# Mutating an antibody Fv against a DUF3617 family protein

The target was a DUF3617 family protein from Sphingomonadales: MTSKLPFAVTAFAAALSAATPAAAAPLSTWYGRYAYSESLGRIGGAPGEGPAAFVDHVLTIGRNGCTLTRQGFQTNQRIRCTVTPQGQSAIVKFYAFDSGAARGPRFSRGQPLLTLTRSGPRLLTRWQGVTRMDGTRPTQVAFRRQ

The starting antibody Fv, with each chain numbered sequentially, was: VH: QVQLQESGPGLVKPSETLSLTCTVSGGSISIGLYFWGWIRQPPGKGLEWIGSIFYDGPTNYNPSLKSRVTISVDTSKNQFSLKMNSMTAADTAVYYCARHHLKRVDKKKKIYPLFLDYWGQGTLVTVSS VL: QSALTQPPSVSGAPGQRVAISCTGSSAKVFGGSDVHWYQQLPRTAPKLLIYGNNKRPSGVPDRFSGSQSGTSASLVITGLQPEDEADYFCQSLDFSANAYVFGTGTKVTVL

This is the structural model for those sequences.
Amino acid sequence: MTSKLPFAVTAFAAALSAATPAAAAPLSTWYGRYAYSESLGRIGGAPGEGPAAFVDHVLTIGRNGCTLTRQGFQTNQRIRCTVTPQGQSAIVKFYAFDSGAARGPRFSRGQPLLTLTRSGPRLLTRWQGVTRMDGTRPTQVAFRRQ
Amino acid sequence: QVQLQESGPGLVKPSETLSLTCTVSGGSISIGLYFWGWIRQPPGKGLEWIGSIFYDGPTNYNPSLKSRVTISVDTSKNQFSLKMNSMTAADTAVYYCARHHLKRVDKKKKIYPLFLDYWGQGTLVTVSS
Amino acid sequence: QSALTQPPSVSGAPGQRVAISCTGSSAKVFGGSDVHWYQQLPRTAPKLLIYGNNKRPSGVPDRFSGSQSGTSASLVITGLQPEDEADYFCQSLDFSANAYVFGTGTKVTVL
């Protein structure tokens, strides 16, 4: 009997196939209405007196698309957006202003505005293209699901 | 030193749209804690706030004018603009652009209402056939 | 649109004191919002005179002072000078309407 047994080359050709990247969560897992109230403090008077000023930021993601609204003290803006799931996160991207808002090259279509990460009942946001009314772009602001 | 300059037509026909631009020099329009506003003054009369815009696009309009006013900003040109539709003789006025400054007292975390710290020289707009 | 009411005119001789009132349409000047004052010399743009009720920008003489109490604010000019002849406007925020509101204006005449 010849010693020529065919070596079964164990084809591990798929053994080093990159671990399949975790599939991005479907867009529908991000559906919801999420709110964050930015406190600007009190206006006028002695400390602790006067009207309290707020800007309410509301992100809505659903079958009808994405909107980011900002309303309150000296502020009224509505942004139409798109959402791109990416791993455990999602990127909110600029699509258009509603008519009569800002014009010109302030935002490009597809520009990242916010990056979303889930944290229990809250949606943590990193601010990129948009700013709070205090002029900052925070790295972690919690929106609460409504 | 920040300076503001209005530009646009001095004569507008009834029912037409007014279009004005404010050019900002000596400073950037993109600085936070500023709003950029339009104010008008009919000859011999008082001041009326028209509306304001934040460089990031949020707007606020005088409720009595909101239906026919659009304010926009172009940060690449360091400019902001006013469009007012359906002009009538009652809209004849000197139009000013101005900067709203929000002043804060850090110790108390208090925000004062915006005051108008820089004004353009004004431009007369006459609405006449 | 809400308005802030001011007297149409006040007058005084050089060296005298004049006061200009600024009154809201409700129990408080727009819920206690701060009041600002502007001086408008003839054929010129308004210039900030007083902000935050009682603060003077650099370059404004100390004969100009402001105060706010309850339903009204006041601008006082002491030691009236000929160059003080101008129109004066108060301004505040109507917080409920989210709107900037100017006063009706006061002409100061120096006799």

All structures and binding outcomes described here were computed predictions, and none was measured in an experiment.

Step 1. The heavy-chain mutation p.Tyr55Phe, in CDR-H2, was predicted to bind far better than the starting design and became the reference, the design on which further mutations were built. Tyrosine had only grazed target Arg106 and Thr131, whereas phenylalanine rested against Thr131 and hydrogen-bonded to Arg106 through its backbone. Elsewhere, heavy-chain Leu33 and Lys110 gained backbone hydrogen bonds with target Met133 and Arg42, respectively. Heavy-chain Phe54 met target Arg132, although heavy-chain Phe35 lost touch with target Met133. Removing the hydroxyl may have let the ring and the surrounding loops settle closer.

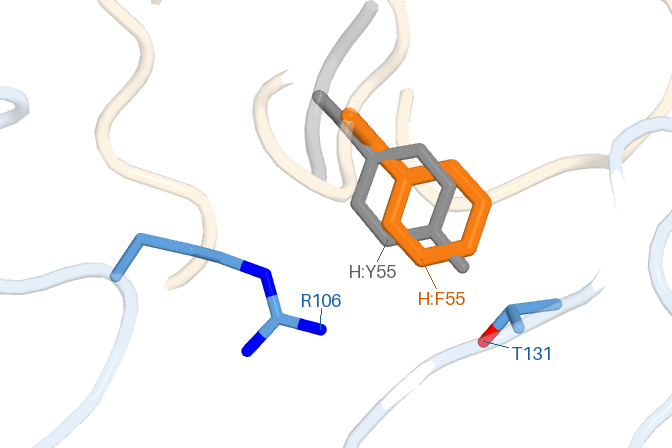
Heavy-chain p.Tyr55Phe is shown beside target Arg106 and Thr131, with the old side chain gray, the new one orange and target residues blue. In every panel, a dashed line is a polar contact in that particular model; the description keeps to bonds found in a majority of the models.

Step 2. With p.Phe55Arg at the same heavy-chain position, predicted affinity fell, so phenylalanine stayed. Arginine gave up the packing against target Thr131 and the bond to target Arg106, and brought its own positive charge near the latter. The contacts recently gained by heavy-chain Leu33 and Phe54 also disappeared. Repulsion between the arginines was a likely contributor.

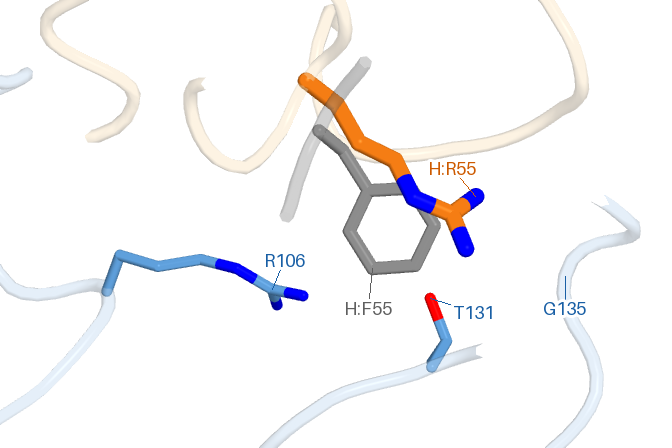
Heavy-chain p.Phe55Arg is shown with target Arg106, Thr131 and Gly135.

Step 3. Heavy-chain p.Pro113Asp, in CDR-H3, ranked better and was carried forward. The proline had no stable target contact in the reference, and aspartate merely brushed target Gly44. The gains lay nearby: heavy-chain Lys110 hydrogen-bonded to the backbone of target Ser39, and heavy-chain Ile111 leaned on target Pro47. Because proline restricts backbone geometry, replacing it may have helped the loop position these neighbours.

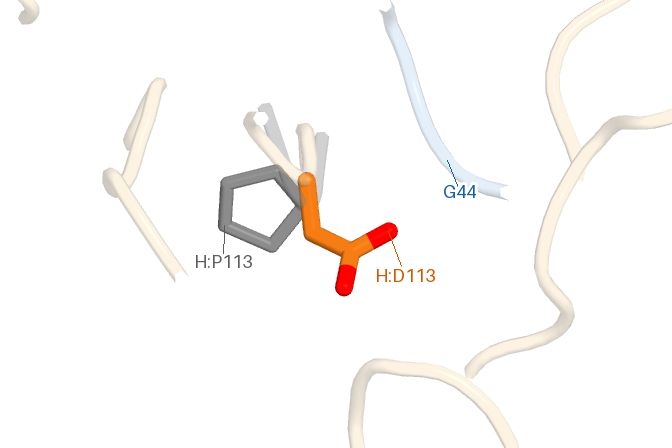
Heavy-chain p.Pro113Asp is shown next to target Gly44.

Step 4. Heavy-chain p.Leu102Gly, also in CDR-H3, ranked far worse than the reference and was dropped. Leucine had lain against target Phe73, while glycine, lacking a side chain, kept no lasting contact. Heavy-chain Phe54, Lys110 and Ile111 lost interactions too, suggesting that this hydrophobic contact supported a wider area of the interface.

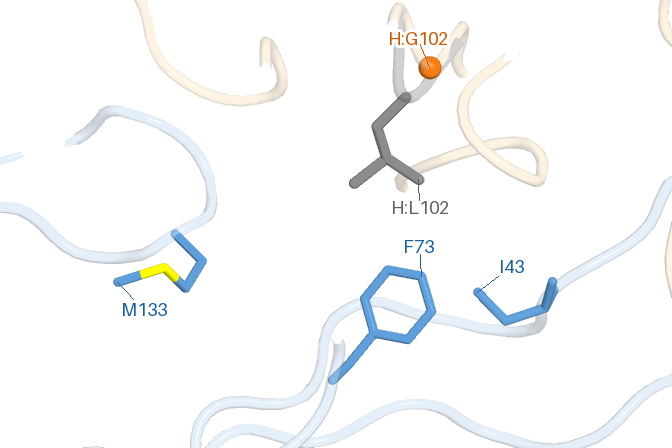
Heavy-chain p.Leu102Gly is shown among target Ile43, Phe73 and Met133.

Step 5. After heavy-chain p.Gly57Tyr, in CDR-H2, predicted affinity fell sharply, and the reference stood. Glycine had made only glancing contact with target Gln77. The variant could not be placed reliably on the target, so its contacts were unknown. A large ring may not have fitted, or the turn may have needed backbone angles that glycine adopts most easily.

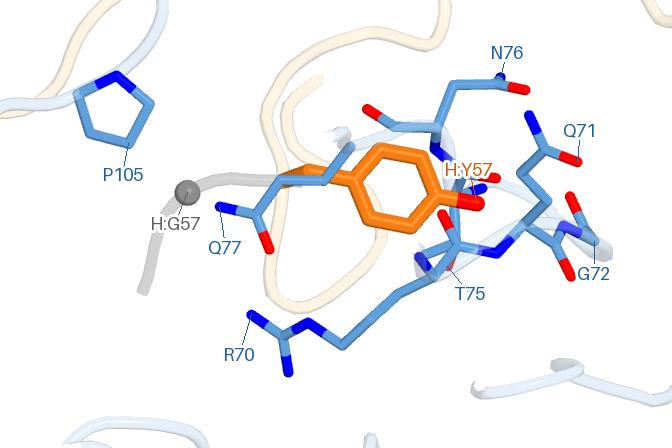
Heavy-chain p.Gly57Tyr is overlaid on the reference pose near target Arg70, Thr75, Asn76 and Gln77.

Step 6. The CDR-H3 mutation p.Tyr112Leu in the heavy chain was predicted to bind far worse and was not kept. Tyrosine had packed against target Leu40 while its backbone paired with those of target Arg42 and Gly44. With leucine, no trustworthy arrangement of the complex emerged. Its branched side chain might have disturbed the backbone pairing, but there were no new contacts to confirm this.

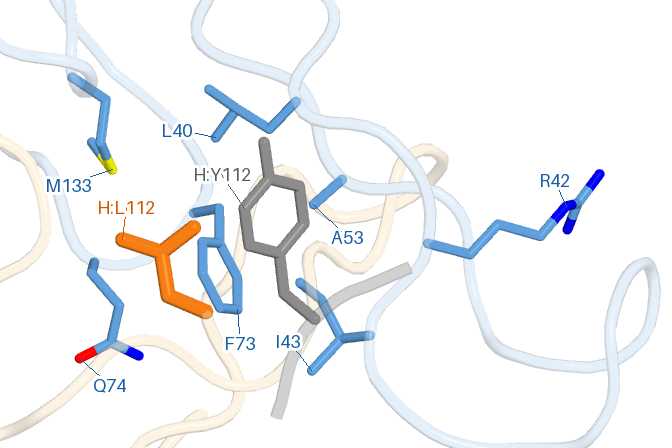
Heavy-chain p.Tyr112Leu is overlaid on the reference pose beside target Leu40, Arg42 and Ile43.

Step 7. Heavy-chain p.Pro58Glu, in CDR-H2, ranked far worse, leaving the reference unchanged. Proline had nestled against target Arg70, Thr75 and Gln77, whereas the glutamate variant's position on the target was uncertain. An acid near Arg70 might have looked attractive, but heavy-chain Asp56 already formed a salt bridge with it. Proline's compact, rigid ring probably mattered more than an added charge.

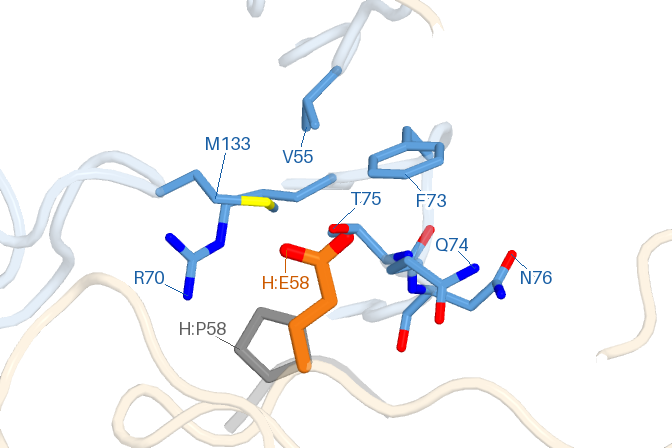
Heavy-chain p.Pro58Glu is superimposed on the reference pose near target Arg70, Thr75, Asn76 and Met133.

Step 8. Heavy-chain p.Leu102Ile was predicted to bind far worse, and leucine was retained. Isoleucine did not maintain leucine's contact with target Phe73. The two residues are equal in size and similarly hydrophobic, but isoleucine branches closer to the backbone, so this CDR-H3 site appeared to depend on shape.

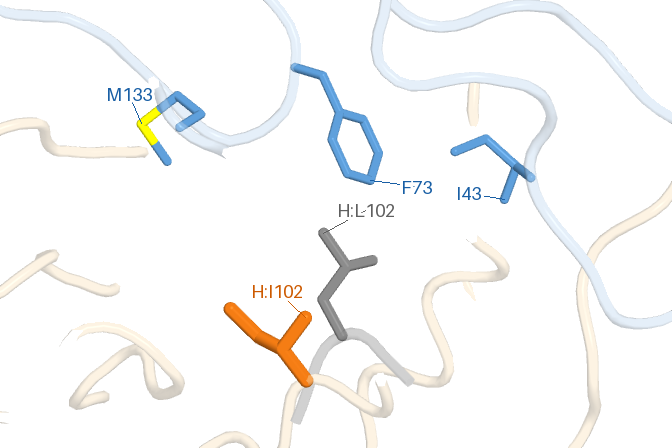
Heavy-chain p.Leu102Ile is shown with target Ile43, Phe73 and Met133.

Step 9. Light-chain p.Phe95Arg, in CDR-L3, ranked worse and was set aside. The phenyl ring had covered target Ile43, Pro51, Ala53 and Phe73. Arginine kept only the packing against Pro51 and added a hydrogen bond to the backbone of Ile43. That bond apparently could not make up for uncovering a nonpolar patch.

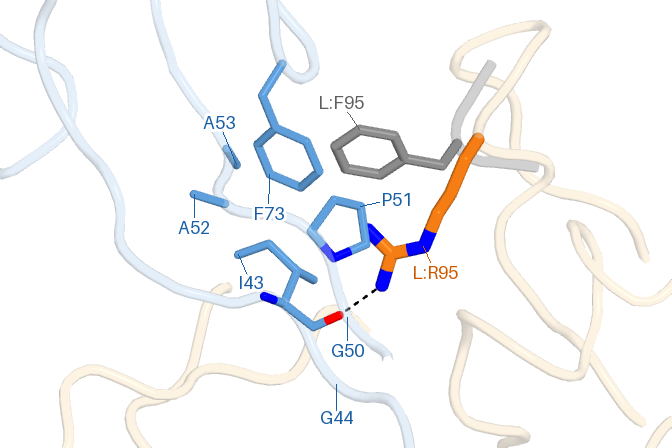
Light-chain p.Phe95Arg is shown among target Ile43, Pro51, Ala53 and Phe73.

Step 10. With light-chain p.Leu93Pro, also in CDR-L3, predicted affinity fell steeply, and the reference was kept. Leucine had touched target Phe73, and the proline variant yielded no dependable binding geometry. Proline has a shorter reach and no backbone amide hydrogen, so it could have both removed the contact and distorted the loop.

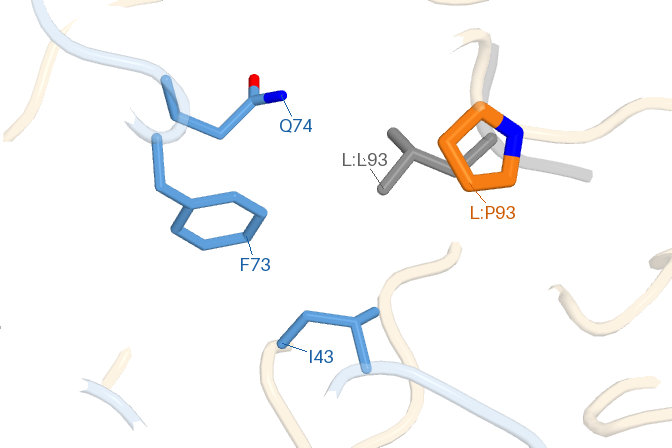
Light-chain p.Leu93Pro is shown with target Ile43, Phe73 and Gln74.

Step 11. Heavy-chain p.Leu102Ser ranked far worse and was discarded. Leucine's packing against target Phe73 gave way to a complex too uncertain to interpret. A small polar side chain was presumably a poor partner for that ring. Together with the glycine and isoleucine results, this suggested a need for leucine's particular reach and shape.

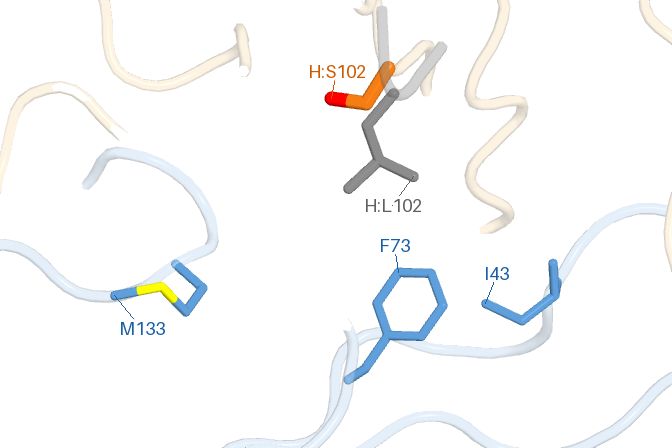
Heavy-chain p.Leu102Ser is shown near target Ile43, Phe73 and Met133.

Step 12. Heavy-chain p.Gly57Phe was predicted to bind far worse, so glycine remained. As with tyrosine, exchanging the residue that skimmed target Gln77 for an aromatic one left the antibody without a reliable placement. Tyrosine's hydroxyl was therefore unlikely to have been the problem, and either bulk or lost backbone freedom could explain both results.

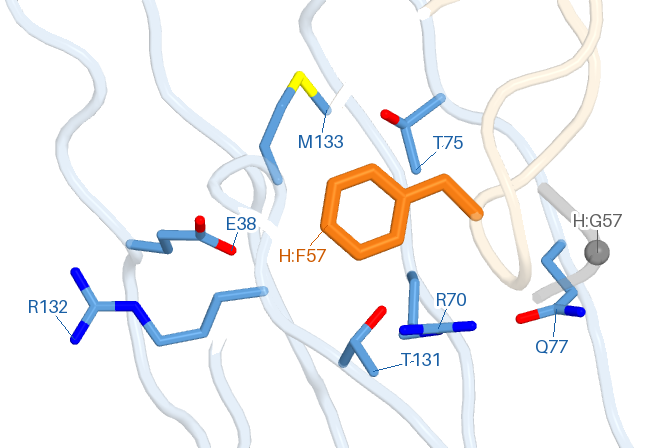
Heavy-chain p.Gly57Phe is overlaid on the reference pose near target Arg70, Gln77, Thr131 and Met133.

Step 13. Heavy-chain p.Ile111Thr, in CDR-H3, and light-chain p.Ser33Leu, in CDR-L1, were made together; predicted affinity rose, and both entered the reference. Isoleucine had rested on target Pro47, whereas threonine lay against target Gly44 and hydrogen-bonded to the backbone of target Gly48. The serine had lacked a steady partner, whereas leucine reached target Ile43 and Pro51. Heavy-chain Asp56 also gained contact with target Arg106, and light-chain Asn98 added a hydrogen bond to target Gln74, while heavy-chain Lys110 lost its bond to target Ser39. The new polar bond and the added hydrophobic cover were both plausible benefits, but neither mutation was tested alone.

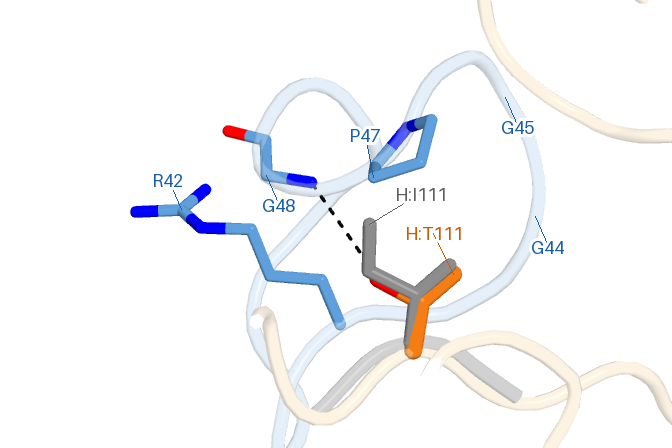
Heavy-chain p.Ile111Thr is shown with target Gly44, Pro47 and Gly48.

Step 14. Heavy-chain p.Tyr112Ala ranked about the same as the reference, which kept its tyrosine. Alanine lost the packing against target Leu40 but preserved the backbone bonds with target Arg42 and Gly44. Heavy-chain Leu102 picked up contact with target Leu40, while heavy-chain Phe35 parted from target Met133. The ring thus seemed dispensable, and the result in step 6 more likely reflected a poor fit of leucine than the absence of tyrosine.

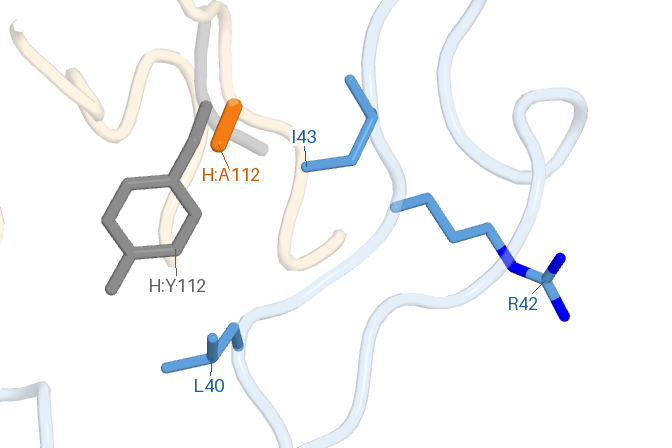
Heavy-chain p.Tyr112Ala is shown beside target Leu40, Arg42 and Ile43.

The best design overall came from step 13 and was predicted to bind far better than the start, with a confidently modelled interface. It carried heavy-chain p.Tyr55Phe, p.Ile111Thr and p.Pro113Asp, plus light-chain p.Ser33Leu.

Its sequence was: VH: QVQLQESGPGLVKPSETLSLTCTVSGGSISIGLYFWGWIRQPPGKGLEWIGSIFFDGPTNYNPSLKSRVTISVDTSKNQFSLKMNSMTAADTAVYYCARHHLKRVDKKKKTYDLFLDYWGQGTLVTVSS VL: QSALTQPPSVSGAPGQRVAISCTGSSAKVFGGLDVHWYQQLPRTAPKLLIYGNNKRPSGVPDRFSGSQSGTSASLVITGLQPEDEADYFCQSLDFSANAYVFGTGTKVTVL

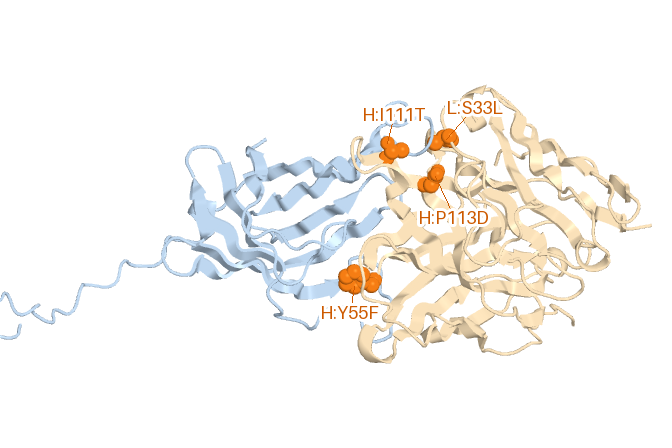
The whole final complex is shown with the target pale blue, the antibody pale orange and the side chains that differ from the start as orange spheres.

Against this target, the predictions favored well-fitted hydrophobic side chains around target Phe73, Ile43 and Pro51: leucine at heavy-chain 102 and light-chain 93, and phenylalanine at light-chain 95. Light-chain Leu33 extended this cover and was favored jointly with heavy-chain Thr111. In heavy-chain CDR-H2, they favored a nonpolar ring at 55, glycine at 57 and proline at 58. In CDR-H3, heavy-chain 112 appeared to contribute mainly through its backbone, accepting tyrosine or alanine, and aspartate was preferred to proline at 113. The modelled interface also included the salt bridge from heavy-chain Asp56 to target Arg70, and hydrogen bonds to target Gln74 from heavy-chain Asn60 and light-chain Asn98 and Tyr100, although no mutation tested these.

In the heavy chain, the predictions argued against positive charge at 55 beside target Arg106, aromatic bulk at 57, glutamate at 58, leucine at 112 and even a conservative replacement of Leu102. In the light chain, they disfavored proline at 93 and arginine at 95, where the target offered a largely nonpolar surface.